# Mutating a minibinder against a phage LZ1 protein

A helical tyrosine, flanked by phenylalanines and charged side chains, marks this site on the uncharacterized 14.8 kDa protein from the frd-Gp32 intergenic region of Enterobacteria phage LZ1.

Target sequence: MEIGKKYELNPHRIKSFIDISSSNANMVGIIQENGGWFEVKSILSLDGFDYVTEIICANGEIYNDDGMGDDYFELSEEEFYCFREYKEPTSEEDKVEDKVYDVTKIHCIVDENNVDEIIELLRKTFKA

The starting binder, with 78 residues and three helices: SSEASIAILKSEIAQLKADIEAYKNGEDPNITAESLAEDLTQITMLYEFLKKMGFDDPEEMAQFAEIVQEVAEIVASQ

In silico complex, binder last:
């Protein structure tokens, strides 16, 4: 996650997000009730781990780790995979074909020594 | 919470394995090479987090490498 970028919950991972911690249901409510996406305003890096500590929702409401009870909002790095970058709706989705890289050059056996390199190639191909 | 995230990773790997098999057998037209790669990319974020936390399960790491290879082969065959 990056400061200034917009994110939404991946609908396929809402259950996984709540399974990490049942209190995460409150943060789902915050996001869904305030326009369905947010911009990251603050990230704390502590001991090599990142935490989203402040957001601004689609409707302009701000939530952070100073919030009390149901207004508390903090994402730990283990929760980041539940989110995807929010792209403002455009009139056309004519860029889909331009985002597919040619991966026909993957001809190696994947093992513990090269798995990270193969994953990085797939990320570049699909911009995930 | 690390135990919960490890259990989630194992479940996500198992689901992606099932989706790969469904793709190969033509059982679900909604599963595409692109959707498999997107799911793998997200699962990889959790995997990398757990590695940073000291996750060291060679059997599960080998299963993860296997699904990376299968998805890479599917995408390369496009």
């Amino acid at each position: 996650m990056e400061i200034g970028k917009k994110y939404e919950l991946n609908p396929h991972r809402i259950k996984s997000f709540i399974d990490i911690s049942s209190s995460n249901a409150n943060m789902v409510g915050i996001i869904q009730e305030n326009g369905g996406w947010f911009e990251v305003k603050s990230i704390l890096s502590l001991d090599g781990f990142d935490y989203v500590t402040e957001i601004i929702c689609a409707n302009g409401e701000i939530y952070n780790d100073d919030g009390m009870g149901d207004d508390y909002f903090e994402l730990s790095e283990e929760e980041f995979y539940c989110f995807r970058e929010y792209k403002e709706p455009t009139s056309e989705e004519d860029k889909v074909e331009d985002k597919v890289y040619d991966v026909t050059k993957i001809h190696c056996i994947v093992d513990e020594n090269n798995v990270d390199e193969i994953i990085e190639l797939l990320r570049k191909t699909f911009k995930a | 919470s690390s135990e919960a995230s490890i259990a989630i990773l194992k479940s996500e790997i198992a689901q992606l394995k099932a989706d790969i098999e469904a793709y190969k057998n033509g059982e679900d037209p909604n599963i595409t090479a692109e959707s498999l790669a997107e799911d793998l990319t997200q699962i990889t974020m959790l995997y990398e987090f757990l590695k940073k936390m000291g996750f060291d399960d060679p059997e599960e790491m080998a299963q993860f490498a296997e699904i990376v290879q299968e998805v890479a082969e599917i995408v390369a065959s496009q």

All structures and outcomes here come from computation, not measurement. Each mutant is compared with the working design, the best one so far.

## S5R and I43Y

What happens when binder S5, hydrogen-bonded to target E78 from helix 1, becomes arginine, and I43, grazing target R13 from helix 2, becomes tyrosine?

The mutant ranks lower and is dropped. It cannot be placed reliably on the target, so contacts cannot show which mutation is responsible.

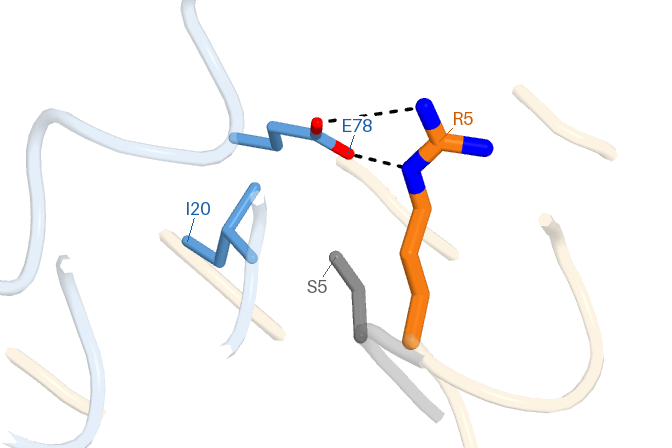
S5R with target I20 and E78; the old side chain is gray, the new one orange and the target's residues blue. The close-ups each come from a single predicted structure, whose polar contacts are dashed; only those that persist from model to model count as bonds in the text.

## Q69L

In helix 3, binder Q69 rests against target V110, so how does leucine fare there?

It is expected to reduce affinity slightly, and glutamine stays. L69 meets target I106 and V110, but among other shifts, binder Q42 loses its hydrogen bond to the target's Y81 backbone. Such losses may outweigh the added hydrophobic contact.

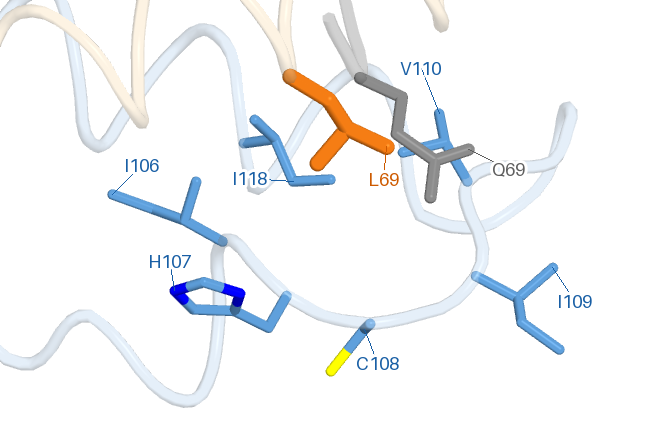
Q69L with target I106, V110 and I118.

## T44E

Does it matter if binder T44, lying against target I119 from helix 2, becomes glutamate?

The mutation is predicted to be harmless, but brings no gain and is not kept. E44 still touches target I119 and forms a salt bridge with R123, a benefit perhaps cancelled by repulsion from target D116.

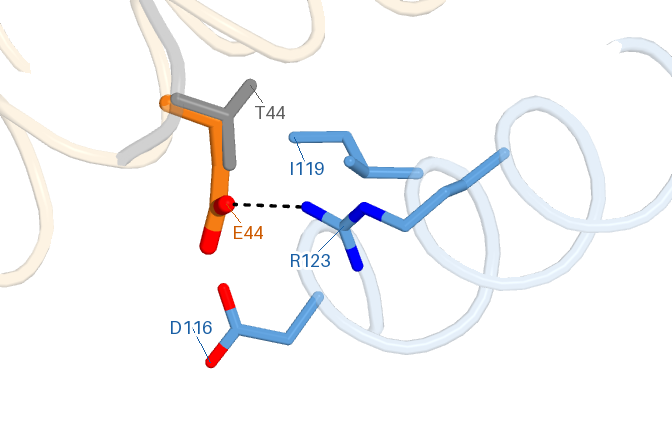
T44E with target D116, I119 and R123.

## E12Y and T44W

Binder E12 in helix 1 salt-bridges target R13 and hydrogen-bonds target S16, while binder T44 touches target I119. What do aromatic rings do at both positions?

The ranking hardly moves, and neither is adopted. Y12 keeps the bond to target S16 and trades the salt bridge for contact with Y81, while W44 meets target I106, H107 and I118. The binder shifts, and gains seem to balance losses.

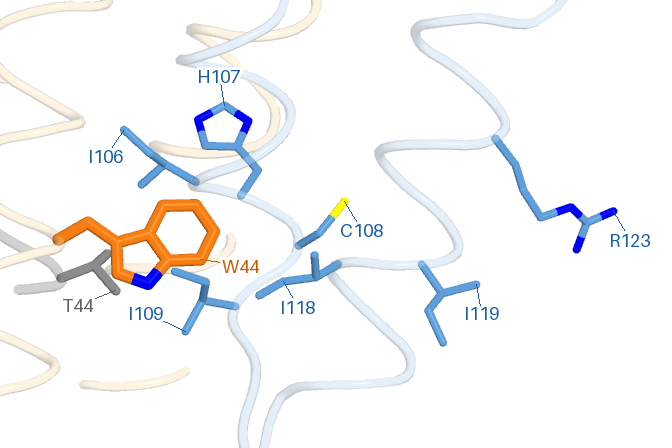
T44W with target I106, H107, I118 and I119.

## S5R and T41E

What if binder S5, bonded to target E78, becomes arginine while T41 in helix 2, touching target R123 and A128, becomes glutamate?

The modelled interaction gets stronger, and both mutations enter the working design. R5 lies along target E78 and forms a salt bridge with it, whereas E41 only brushes target R123. Binder E12 and Q42 gain contact with target Y81. The charge pairing or the closer fit around Y81 could help, but neither mutation is tested alone.

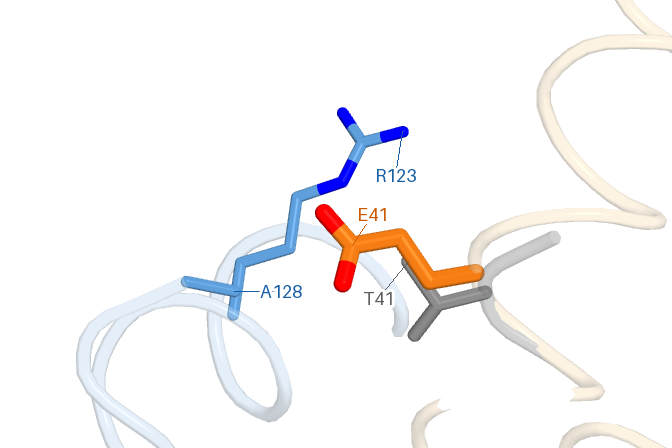
T41E with target R123 and A128.

## A18K and F55L

Neither binder A18 in helix 1 nor F55 in a loop touches the target consistently, so what follows from lysine and leucine there?

Predicted affinity stays about level, and the pair is set aside. Neither new side chain settles on the target, and contacts gained elsewhere apparently add little.

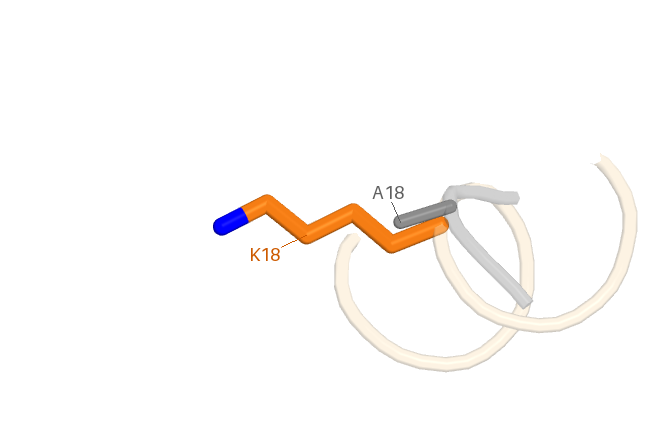
A18K, with no target residue close enough to draw.

## K17N

How does the design respond to asparagine at binder K17, another helix 1 position without a lasting target contact?

It ranks about the same, so lysine remains. N17 finds no steady partner either, which probably explains the indifference.

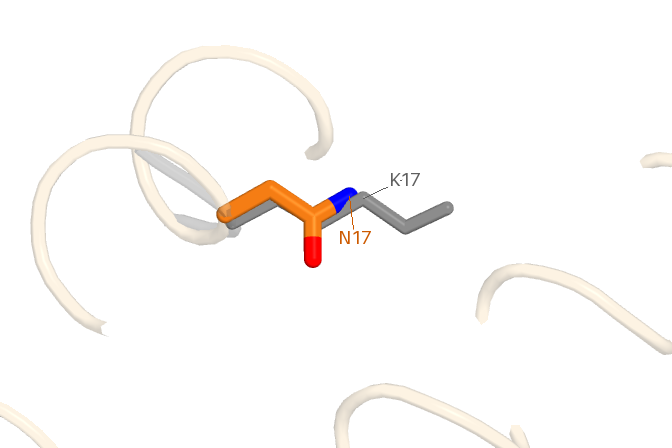
K17N, with no target residue in drawing range.

## Q42R and A65G

Binder Q42 in helix 2 nestles among target N10, R13 and Y81, hydrogen-bonding to N10, R13 and the backbone of Y81 and F83. Binder A65 in helix 3 skims target V110, D111 and V115. What comes of arginine and glycine in their places?

The pair is predicted to be very harmful and is discarded. No dependable binding arrangement emerges. Glutamine's amide both donates and accepts hydrogen bonds, which a longer, positive arginine near target R13 probably cannot mimic. Glycine may also loosen helix 3, so the cause is uncertain.

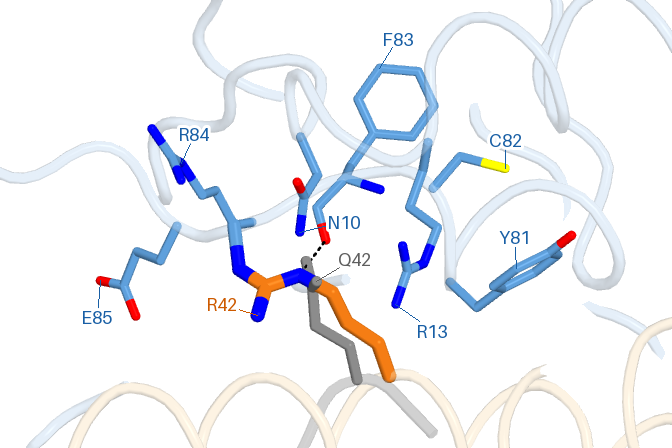
Q42R with target N10, R13, Y81 and F83.

## A18K and I67V

What is the effect of lysine at binder A18 together with valine at I67 in helix 3, both positions lacking steady target contacts?

Little change in affinity is expected, and the working design stands. Neither new residue engages the target. The binder shifts, bringing helix 2 against target Y101, with no evident net benefit.

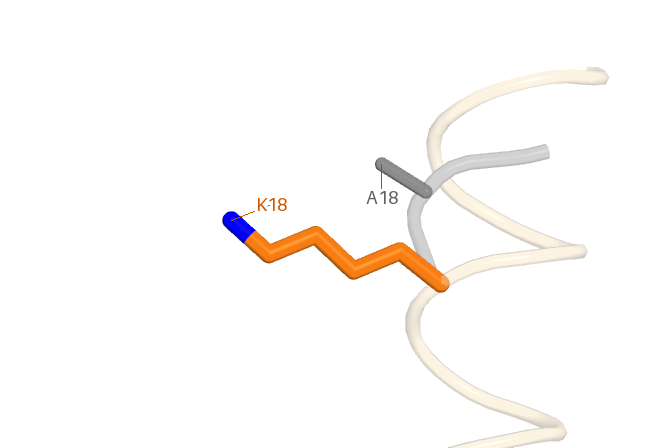
A18K, with no target residue near enough to show.

## E12S

Binder E12 now salt-bridges target R13, hydrogen-bonds S16 and Y81, and leans on that tyrosine. How does a small serine compare?

Serine is expected to enhance affinity and is carried forward. S12 hydrogen-bonds target R13, while binder I8, Q42 and K52 gain packing against target Y81, F83 and E77, respectively. Salt bridges to target R13 and R84 disappear, so the shorter side chain may help by letting its neighbors settle better.

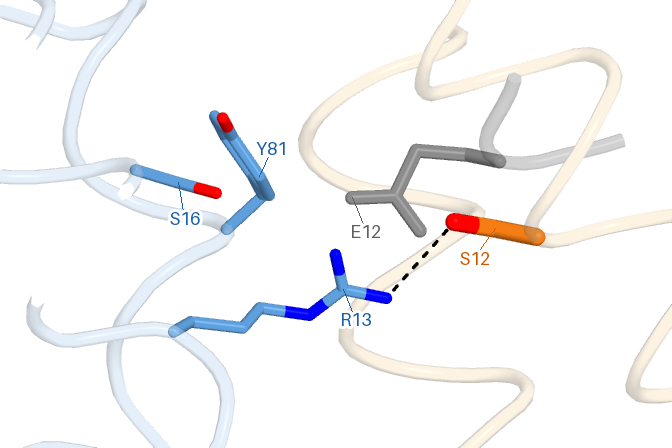
E12S with target R13, S16 and Y81.

## A76M

Near the end of helix 3, binder A76 touches target V103. What does the longer methionine do there?

The modelled interaction is about as strong as before, and alanine stays. M76 reaches target L121 and T125 as well as V103, but binder Q42 loses contact with target F83, and binder V68 with target V110, possibly offsetting the gain.

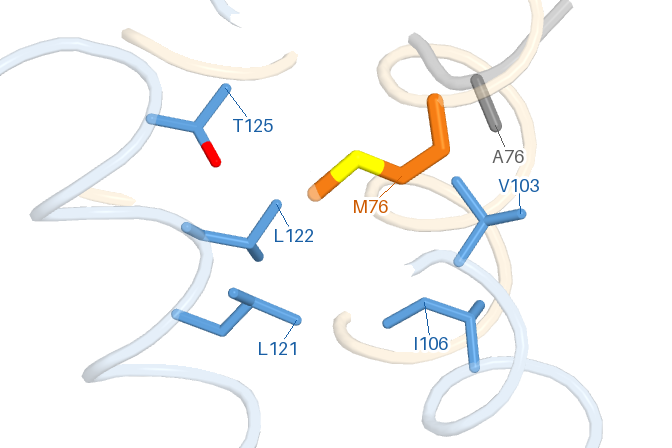
A76M with target V103, L121 and T125.

## Q42Y and F49S

In helix 2, binder Q42 bonds to target N10 and touches F83, while binder F49 sits against the target's own F49, E77 and E78. What if they become tyrosine and serine?

The mutant ranks far lower and is rejected. Its position on the target is uncertain. Tyrosine may crowd the polar site and serine may leave a gap where the ring was, but the effects cannot be separated.

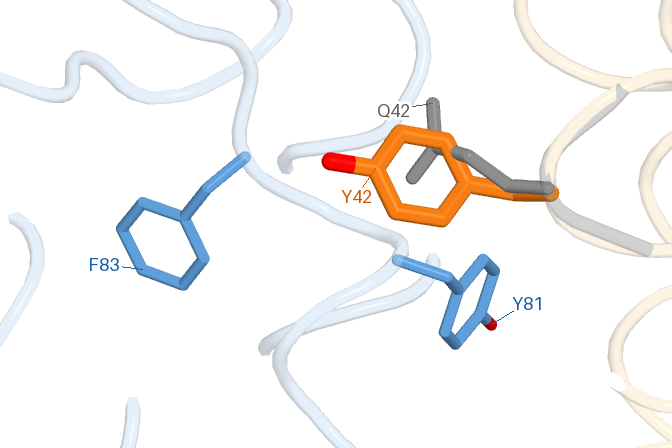
Q42Y with target Y81 and F83, the old binder overlaid on the new pose.

## R5E and A65K

Binder R5 packs and salt-bridges with target E78, and binder A65 now touches target V110 and D111. What results from reversing the first charge and adding lysine at the second position?

Together they are predicted to be helpful, and both join the working design. E5 still lies against target E78 despite their like charges, K65 has no steady partner, and helix 3 sheds some packing. These contacts do not explain the gain, though they suggest the salt bridge is dispensable.

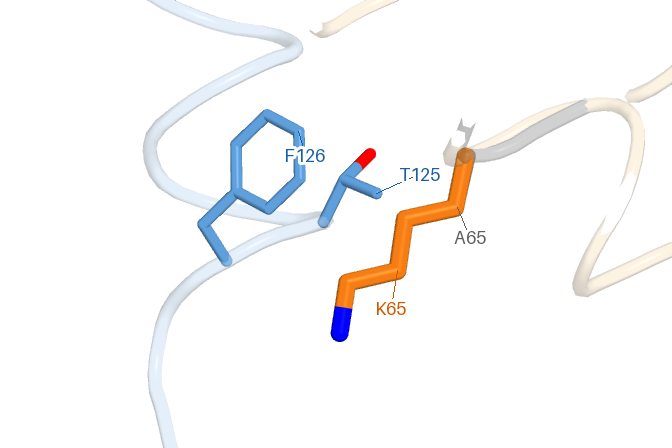
A65K with target T125 and F126, the old binder superimposed on the new pose.

## M45A

Binder M45 in helix 2 reaches target M1, F80 and Y81, so what does trimming it to alanine do?

The trim is predicted to be harmless, though it is not retained. A45 touches only target Y81. Either the longer reach contributes little or new contacts elsewhere, such as binder K65 with target V115, compensate.

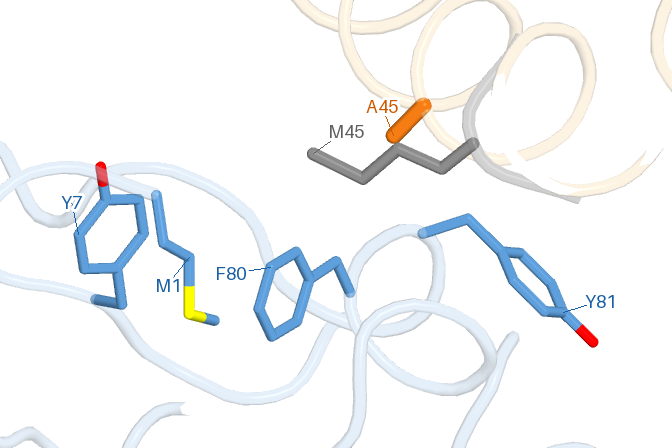
M45A with target M1, F80 and Y81.

## F49M

What happens when binder F49, set against target F49, E77 and E78, alone becomes methionine?

The modelled interaction gets much weaker, so phenylalanine stays. M49 still touches target E77 and E78 but loses target F49, and binder Q42 loses its hydrogen bond to target R13. A flexible chain probably cannot replace the ring-against-ring packing.

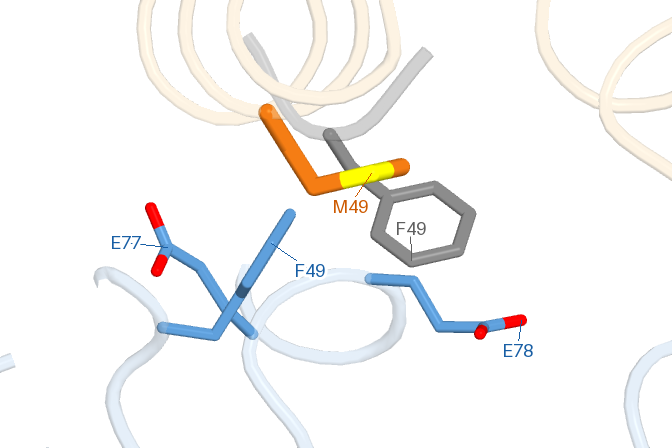
Binder F49M with target F49, E77 and E78.

## The resulting design

The best design carries S5E, E12S, T41E and A65K, ranks far higher than the start, and has a confidently predicted interface.

Its sequence: SSEAEIAILKSSIAQLKADIEAYKNGEDPNITAESLAEDLEQITMLYEFLKKMGFDDPEEMAQFKEIVQEVAEIVASQ

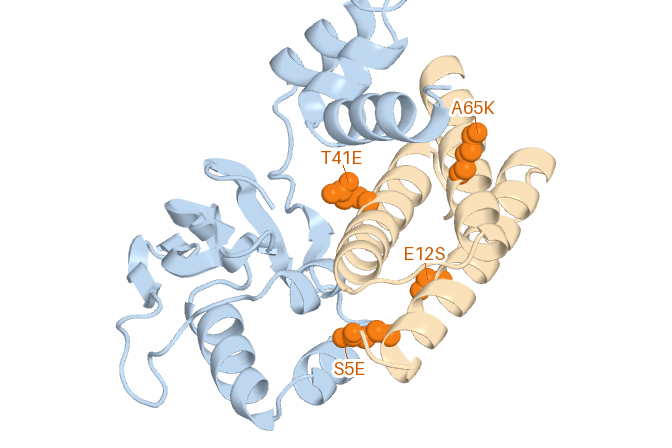
The final complex, with the target pale blue, the binder pale orange and side chains that differ from the start as orange spheres.

## What the predictions favor

The predictions favor an interface carried by binder helix 2. The clearest preference is an aromatic ring at position 49, facing target F49. Binder K52 and M53, both untested, flank the same target ring, and K52 pairs with target E77. Glutamine at 42 appears well suited to bonding with target N10 and R13, although it is only ever replaced alongside another mutation.

Around target Y81, binder I8, M45 and L46 supply hydrophobic contact, with alanine tolerated at 45. At position 12, a small serine is favored over glutamate. Extra hydrophobic reach from helix 3 and mutations at positions lacking target contact bring no predicted gain. The changes to avoid are removing the ring at binder position 49 and, less certainly, putting a bulky side chain at 42.